# Reshaping a nanobody interface against a phage connector protein

The target is the phage gp6-like head-tail connector protein from Pseudoxanthomonas.

Target sequence: MITVVDLRAFVRVIGDDLDDQLVLALTAGRAEAAAYLGRTPDEEVTDEAMGTLYLARSHFDDADADRCRQVGRLLLFPFRVGSGVGGA

Starting nanobody, numbered sequentially along the chain: QVQLVEYGGGSVQAGGYLRLSCVASGSTSGIIATGWYRQAPGKERELVASILSGGNIGYADSVKGRFTISRDNAKNTVYLQMNSLKPEDTAVYYCAAFVLFGSDFGYWGQGTQVTVSS

Computed backbone of the complex, before any changes:
């Protein structure tokens, strides 16, 4: 389960002054991940959690937003509904 | 600092096959994912196939069943076997590798042209 503390550490923010913004970014990242996957991401699977964190970061940090979105989508790509070829 | 070079592009008739190679050099131990992308004229670049460091593989719906991604870690090489090629597969194919840490976390090859004639 991803927390606001996890996202805060990932974007290297010190203290909780930006937690309202981080909550919004995490919510947006989860929604984008779910839309991309066609299901709710399983945040106990490392690559799905990391992909979701990168999408959340793309909604917080404008400097690297495009790169974060690209990495997040790449990590989530194998887990999209209908993409399985029995390789899990 | 990762360098990627694509090999294996060319021209083939519809129904043919090609195998692309993406050879990585430099600090390759940090790569968490490698993907093949393609860009046709006038279109956006699209992810075609991916292989994650843990072994999970994904394909775009348009190539599923026809393309196969694989990895040879001893050669730092990721392959894309392209079978049953169609004219709509015509594009420049790029490989990209992504690392978890550092200021640069995505590396791209220069691309290789694939042309499929009807």
């Amino acid at each position: 389960m991803i927390t606001v503390v996890d996202l805060r550490a990932f974007v290297r923010v010190i203290g909780d002054d930006l937690d309202d913004q981080l909550v919004l970014a995490l919510t947006a990242g989860r929604a984008e991940a779910a839309a991309y996957l066609g299901r709710t991401p399983d945040e106990e699977v490392t690559d799905e959690a990391m992909g979701t964190l990168y999408l959340a970061r793309s909604h917080f940090d404008d400097a690297d937003a495009d790169r974060c979105r690209q990495v997040g989508r790449l990590l989530l790509f194998p887990f999209r509904v209908g993409s399985g070829v029995g390789g899990a | 600092q990762v360098q990627l070079v694509e090999y294996g592009g060319g021209s083939v008739q519809a129904g043919g096959y090609l195998r692309l190679s993406c050879v990585a050099s430099g600090s390759t131990s940090g790569i968490i994912a490698t993907g093949w992308y393609r860009q046709a004229p006038g279109k956006e670049r699209e992810l075609v196939a991916s292989i994650l460091s843990g072994g999970n593989i994904g394909y775009a719906d348009s190539v599923k069943g026809r393309f196969t991604i694989s990895r040879d870690n001893a050669k730092n090489t990721v392959y894309l076997q392209m079978n049953s090629l169609k004219p709509e597969d015509t594009a420049v194919y790029y490989c990209a590798a992504f690392v978890l840490f550092g200021s640069d976390f995505g590396y791209w090859g220069q691309g290789t042209q694939v042309t499929v004639s009807s």

Nothing here comes from measurement; all structures and effects on binding are predicted.

## The binder's loops along the target's Arg67–Phe79 stretch

The binder with I32F, a swap in CDR1, is predicted to bind about as avidly as its parent, the starting design. Ile32 rests against the target's Leu75, and the larger Phe32 reaches Val71 and Leu74 as well. The binder's Phe101 gains contact with target Met50, but its Phe98 loses target Val71. The ring seems to redistribute hydrophobic contact more than add to it, and the swap is not kept.

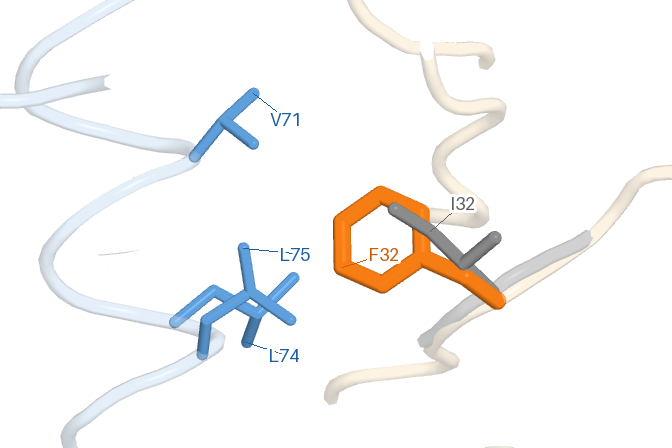
I32F beside target Val71, Leu74 and Leu75, with the old side chain in gray, the new one in orange and target residues in blue. These views use one predicted model apiece and draw its polar contacts as dashes; a bond that most other predictions lack is treated as absent in the text.

Following G58N in CDR2 and F105V in CDR3, the binder is expected to bind far less tightly. In the parent, Gly58 grazes the target's Phe77 and Pro78, while Phe105 lies across its Asp64, Arg67, Cys68 and Val71. The variant cannot be placed reliably, so its contacts are unknown. Asparagine may crowd a spot suited to glycine, or valine may be too short to replace the ring.

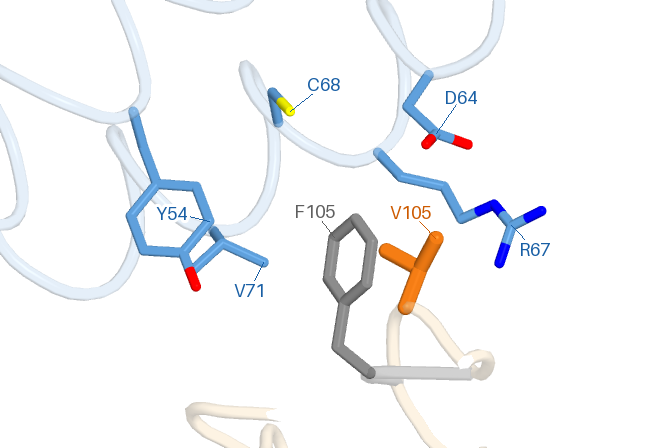
F105V, laid onto the parent's pose, with target Tyr54, Asp64, Arg67, Cys68 and Val71.

Should the binder carry L52R and I57L in CDR2 with F98S and F105Y in CDR3, its predicted affinity falls steeply. No dependable complex emerges, leaving only the parent's contacts as a guide. Arginine puts a charge where Leu52 meets the target's Asp47 but also its nonpolar Leu75, Pro78 and Phe79. Serine removes the ring that covers target Val71 and Leu74. Either could be costly, though neither is tested alone.

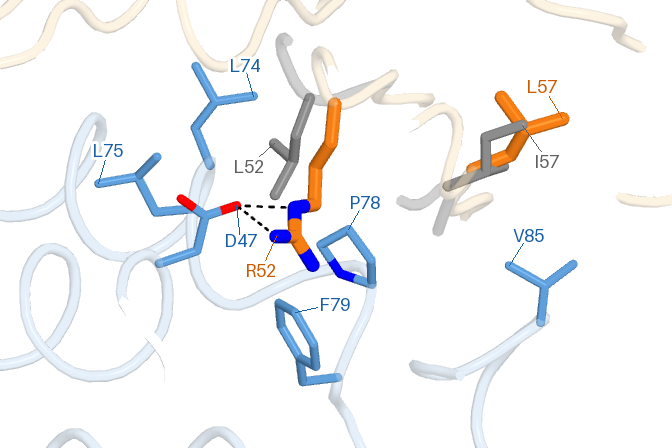
L52R and I57L with target Asp47, Leu74, Leu75, Pro78, Phe79 and Val85.

As for G35L in CDR1 with F105E, the binder ends up with weaker modelled binding. Glu105 holds none of the old ring's contacts, perhaps because a carboxylate prefers water and is repelled by the target's Asp64. Leu35 only skims target Leu74, as glycine does, and the binder's Ala33 and Leu47 lose their hold on that leucine. The starting design remains the parent.

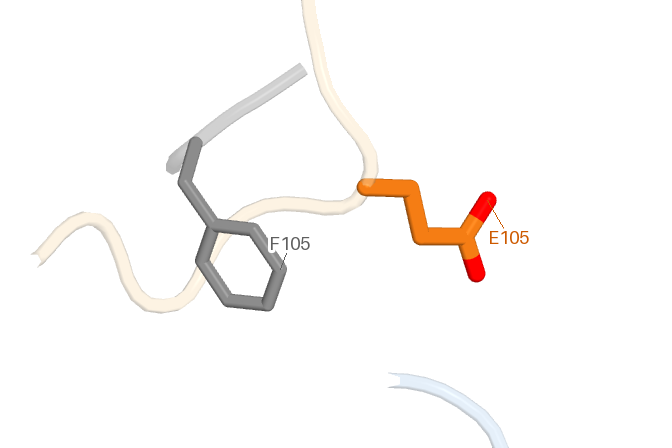
F105E, with the parent laid onto the variant's pose and no target residue near enough to draw.

## Around the target's Val71 and Asp47

The binder with F98I is predicted to bind more avidly than the parent. Ile98 covers the same target residues as the ring, Val71 and Leu74, so the contact changes lie elsewhere. The binder's Ile32 reaches target Met50, and its Asp104 gains a salt bridge to target Arg12 and a backbone hydrogen bond to target Tyr54. In exchange, binder Leu52 leaves target Leu75, and binder Phe105 leaves target Val71. A compact, branched side chain may let the loops settle more comfortably against the helix. This variant becomes the parent.

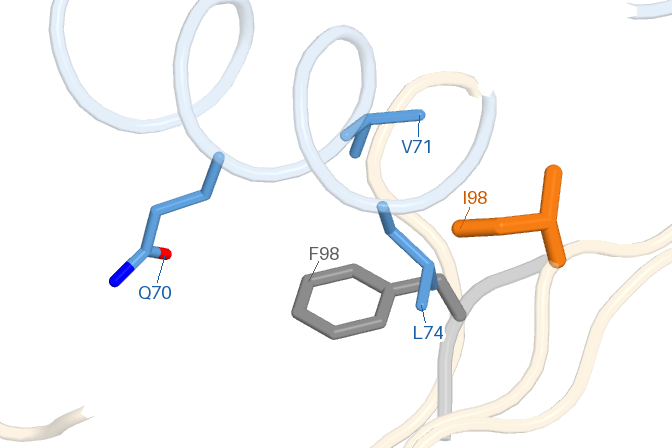
F98I with target Gln70, Val71 and Leu74.

Following I32H in CDR1 and G106S in CDR3, the binder is expected to bind more tightly. His32 trades a nonpolar contact with target Met50 for a hydrogen bond to target Asp47, whose carboxylate is a natural acceptor for an imidazole. Ser106 just brushes the target's Arg67 and Val71, where glycine has no lasting contact.

Elsewhere, the binder's Tyr37, Leu52 and Leu100 pick up target Gln70, Leu75 and Tyr54, respectively, while its Asp104 loses polar links to target Arg12, Tyr54 and Arg57. The new hydrogen bond is a plausible source of the gain, but the swaps cannot be credited separately. Both pass into the new parent.

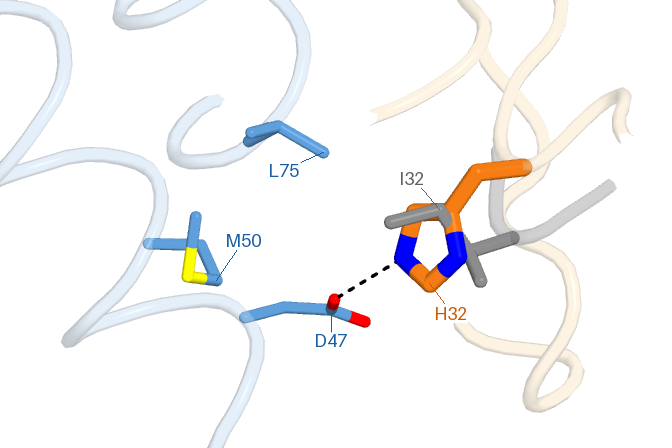
I32H with target Asp47, Met50 and Leu75.

## CDR2 and its neighbours near the target's Pro78

Should the binder carry L52Q and N56F, its computed affinity holds about steady. Leu52 leans on the target's Asp47, Leu75, Pro78 and Phe79. Gln52 keeps Pro78 and forms hydrogen bonds to Asp47 and the backbone of Leu75. Phe56 covers target Pro78 and Phe79 just as Asn56 does. The binder's Lys64 adds a hydrogen bond to the backbone of target Ser83, and its Leu100 moves from target Tyr54 to Leu75. The exchanges appear to balance, and the parent stays.

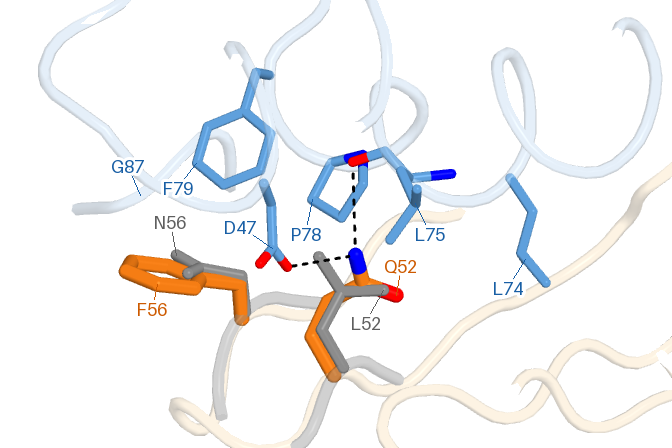
L52Q and N56F with target Asp47, Leu74, Leu75, Pro78, Phe79 and Gly87.

As for L52Q alone, the binder ends up with about the same predicted binding as before. Gln52 makes the same hydrogen bonds, and the binder's Leu100 shifts in the same way. An amide must shed water to enter an interface, so its new bonds may only repay that cost and the lost hydrophobic contact. The parent keeps Leu52.

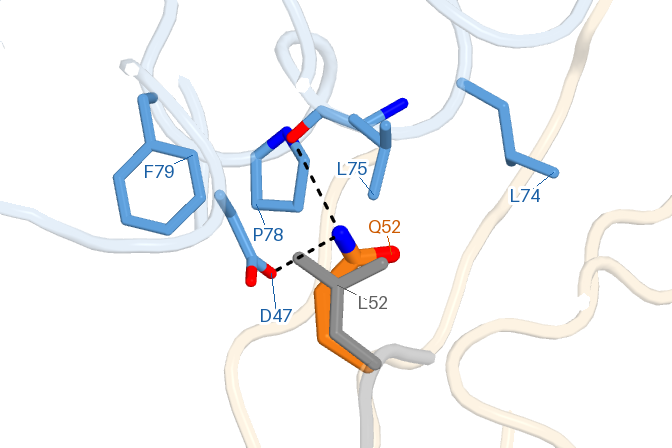
L52Q with target Asp47, Leu74, Leu75, Pro78 and Phe79.

The binder with A33E, L52F, G58N and I98F is predicted to bind far less avidly than the parent. Its position on the target is too uncertain to interpret. Glu33 brings a charge to a CDR1 site beside the target's Leu74 and Leu75, Phe52 and Asn58 add bulk near its Pro78, and Phe98 reverses an earlier gain. Any of these may contribute.

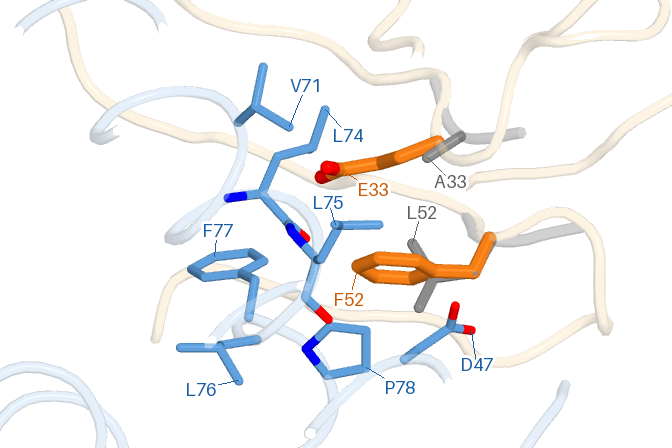
L52F and A33E, laid onto the parent's pose, with target Asp47, Val71, Leu74, Leu75, Leu76, Phe77 and Pro78.

Following A33L, G54L, G58N and I98L, the binder is expected to bind much less tightly, again without a trustworthy pose. In the parent, Gly54 of CDR2 has no stable target contact, whereas Ile98 sits against target Val71, Leu74 and Leu75. Leucine branches differently from isoleucine and may fit that patch poorly. G58N has now appeared in several steep losses, which makes it a suspect, though always in company.

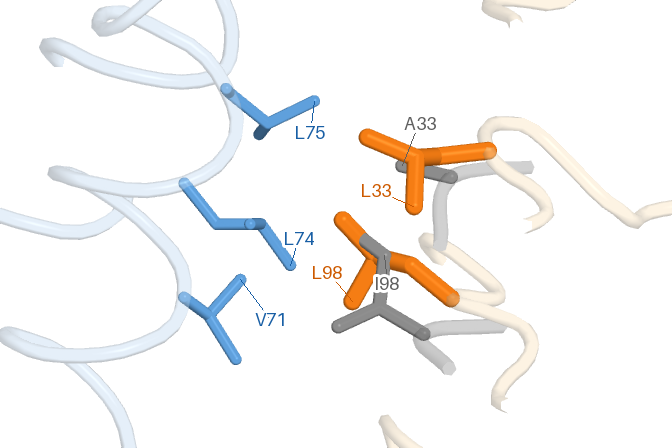
I98L and A33L with target Val71, Leu74 and Leu75.

Should the binder carry G35L in CDR1 and S50M in CDR2, its modelled affinity falls. Both swaps turn glancing contacts into firm ones: Leu35 with target Leu74, and Met50 with target Leu74, Phe77 and Pro78. However, the binder's Tyr37, Leu47 and Leu52 lose target Gln70, Leu74 and Leu75, respectively. The added bulk may prop the surfaces apart, so that a local gain costs the neighbours their fit.

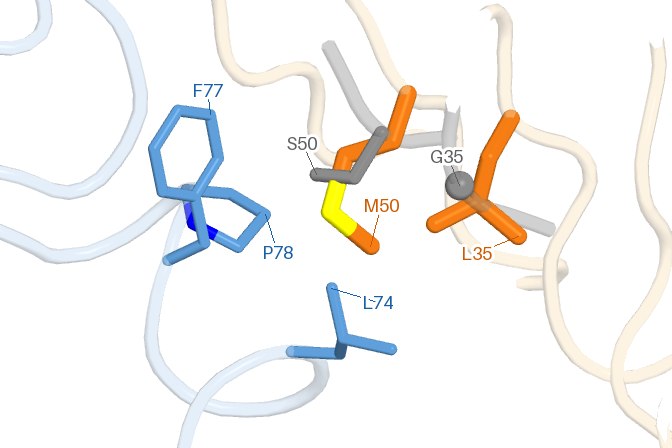
S50M and G35L with target Leu74, Phe77 and Pro78.

As for G58L, the binder ends up with far worse predicted binding and no well-defined placement. Here one swap is responsible. Gly58 lies close to the target's Phe77 and Pro78, where there may be no room for a side chain, or the binder's backbone may need glycine's flexibility. Either reading also fits the variants containing G58N. The parent is unchanged.

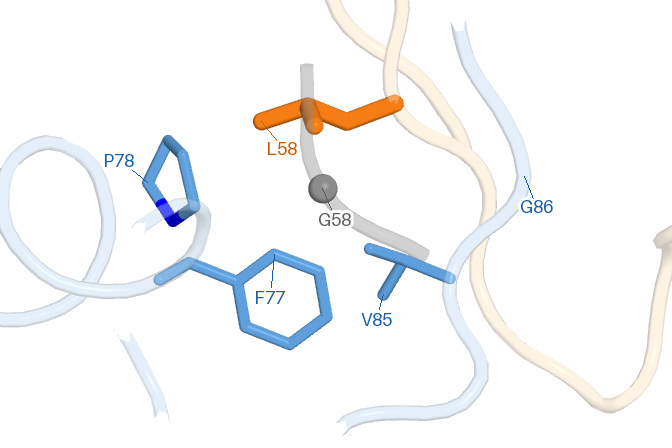
G58L with target Phe77, Pro78, Val85 and Gly86.

The binder with I57L in CDR2 and S103E in CDR3 is expected to bind about as avidly as the parent. Leu57, like isoleucine, only skirts target Pro78. Ser103 lies at the edge of target Arg67, and Glu103 approaches both that residue and target Arg12 without forming a salt bridge. Nearby opposite charges seem to offer little unless they pair, and neither swap is kept.

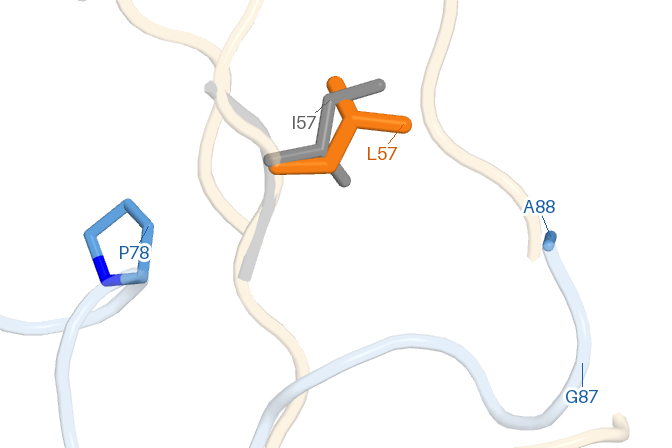
I57L with target Pro78, Gly87 and Ala88.

Following N56W, the binder is predicted to bind about as tightly as the parent. Trp56 retains asparagine's contacts with target Pro78 and Phe79 and extends to Val85, Gly86 and Gly87. That glycine-rich end of the target is probably mobile, which could explain why touching it earns little. Asn56 stays.

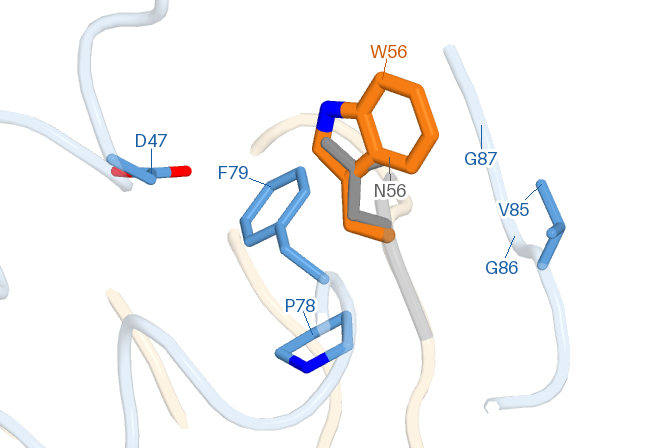
N56W with target Asp47, Pro78, Phe79, Val85, Gly86 and Gly87.

## CDR3 and the polar sites at the target's Asp47 and Gln70

Should the binder carry L52Q with the CDR3 swaps G102A, D104P and F105L, its predicted affinity rises. Gln52 again bonds to target Asp47 and the Leu75 backbone, and binder Leu100 again moves from target Tyr54 to Leu75. Where Phe105 touches target Tyr54, Arg67, Cys68 and Val71, Leu105 meets Asp64 and Arg67. The binder's Ser106 gains a hydrogen bond to target Gln70.

Neither Ala102 nor Pro104 makes lasting contact, but replacing glycine and adding proline both restrict a backbone and may help pre-shape the loop. Since L52Q alone is neutral, the gain probably needs something among the CDR3 changes. All four swaps enter the new parent.

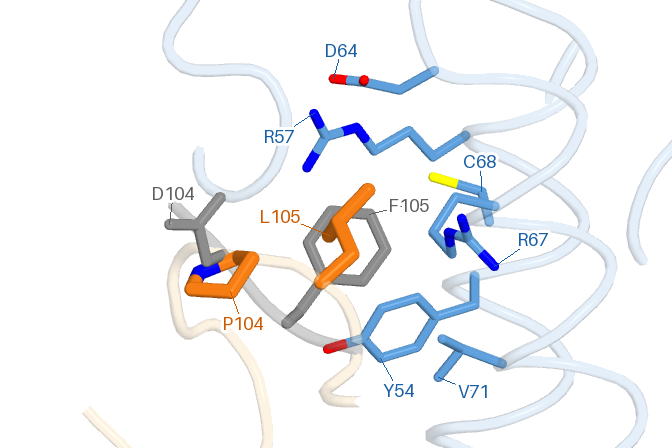
F105L and D104P with target Tyr54, Arg57, Asp64, Arg67, Cys68 and Val71.

As for H32I, Q52N, I57T and S106T, the binder ends up with much weaker computed binding. Ile32 touches target Leu75 but cannot keep histidine's hydrogen bond to Asp47. The shorter Asn52 still bonds to target Asp47, yet loses the Leu75 backbone and Pro78. Thr57 stays peripheral, and Thr106 preserves the bond to target Gln70. Binder Leu105 gains target Tyr54 and Val71, but Leu100 loses target Leu75, and Phe101 loses target Met50 and Leu53. The damage appears spread across the loops, and the parent stands.

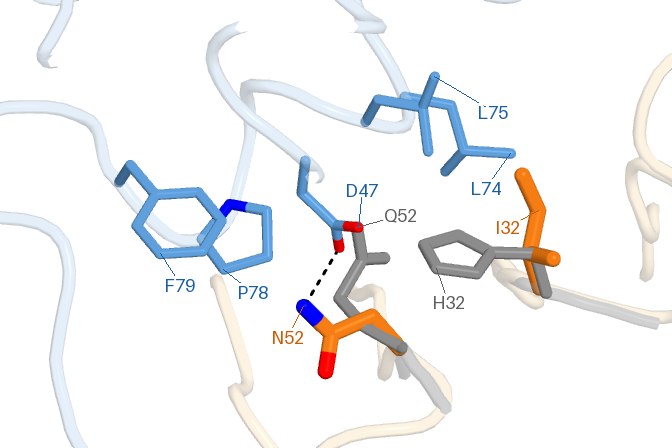
Q52N and H32I with target Asp47, Leu74, Leu75, Pro78 and Phe79.

The binder with S50Y and I98Y is predicted to bind far less avidly than the parent, and no credible complex is found. Ser50 lightly meets target Leu74, Phe77 and Pro78, while Ile98 fits against Val71, Leu74 and Leu75. Tyrosines may overfill both sites, in keeping with the poorer results of variants carrying Met50 or Phe98.

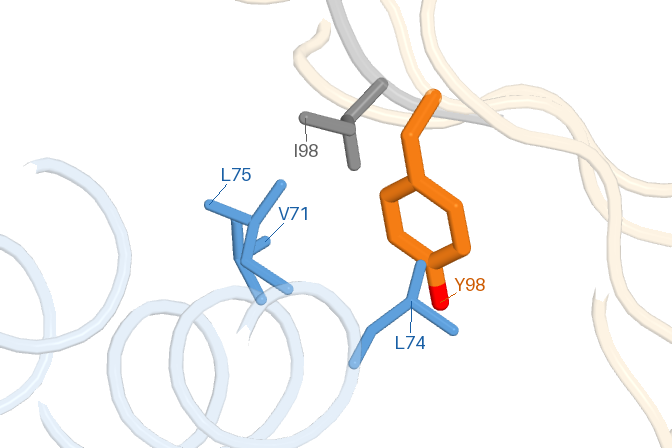
I98Y with target Val71, Leu74 and Leu75.

Following S106L, the binder is expected to bind less tightly. Leu106 still touches target Gln70 but has no hydroxyl to bond with it. The binder's framework Tyr37 also loses its hydrogen bond and close contact with Gln70, and its Ala33 leaves target Leu74. A new contact between binder Tyr59 and target Val85 apparently cannot compensate, so Ser106 stays.

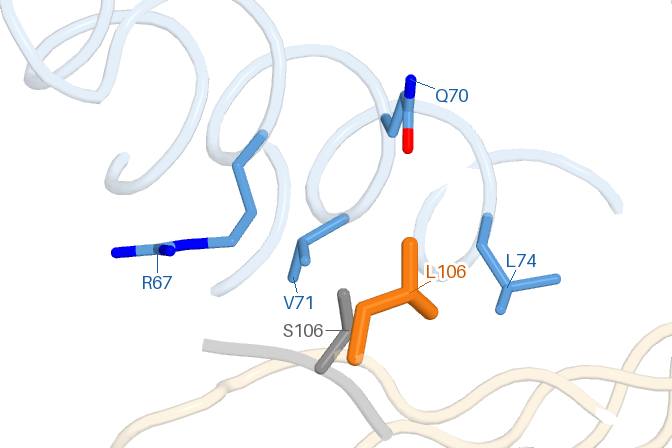
S106L with target Arg67, Gln70, Val71 and Leu74.

## The interface as a whole

The best design carries I32H, L52Q, F98I, G102A, D104P, F105L and G106S. It is predicted to bind far better than the starting nanobody, with a confidently modelled interface.

Final sequence: QVQLVEYGGGSVQAGGYLRLSCVASGSTSGIHATGWYRQAPGKERELVASIQSGGNIGYADSVKGRFTISRDNAKNTVYLQMNSLKPEDTAVYYCAAIVLFASPLSYWGQGTQVTVSS

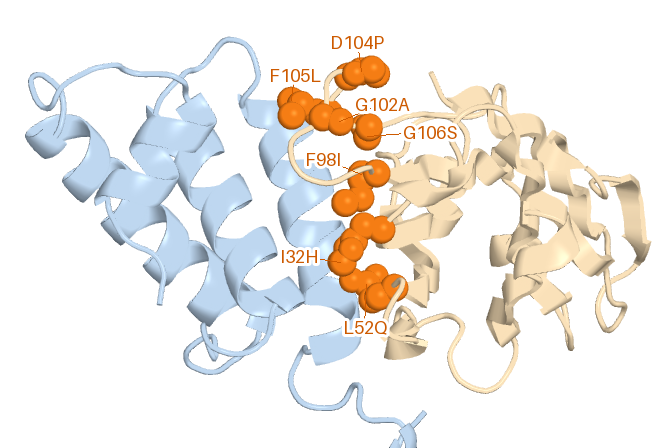
The final complex, with the target in pale blue, the binder in pale orange and side chains that differ from the start as orange spheres.

The predictions favor a close-fitting hydrophobic centre over the target's Val71, Leu74, Leu75 and Phe77, supplied by the binder's Ala33, Leu47, Ile98 and Leu100. At position 98, isoleucine does better than phenylalanine. Beside this centre, binder Phe101 covers target Phe10, Met50 and Leu53.

Around it, they favor polar partners: binder His32 and Gln52 for target Asp47, although leucine at 52 does about as well when compared directly, and binder Tyr37 and Ser106 for target Gln70. The binder's Tyr59 and Lys64 add hydrogen bonds at target Arg80 and Gly82. Its Ala102, Pro104 and Leu105 are supported only as a group, and its positions 56, 57 and 103 tolerate the neutral swaps seen here without reward.

The predictions argue for keeping glycine at binder position 58 and avoiding leucine at 106. Less directly, they disfavor bulk at 33, 35 and 50 and an acidic residue at 105. On this target, small side chains near the centre appear to leave room for their neighbours to make contact.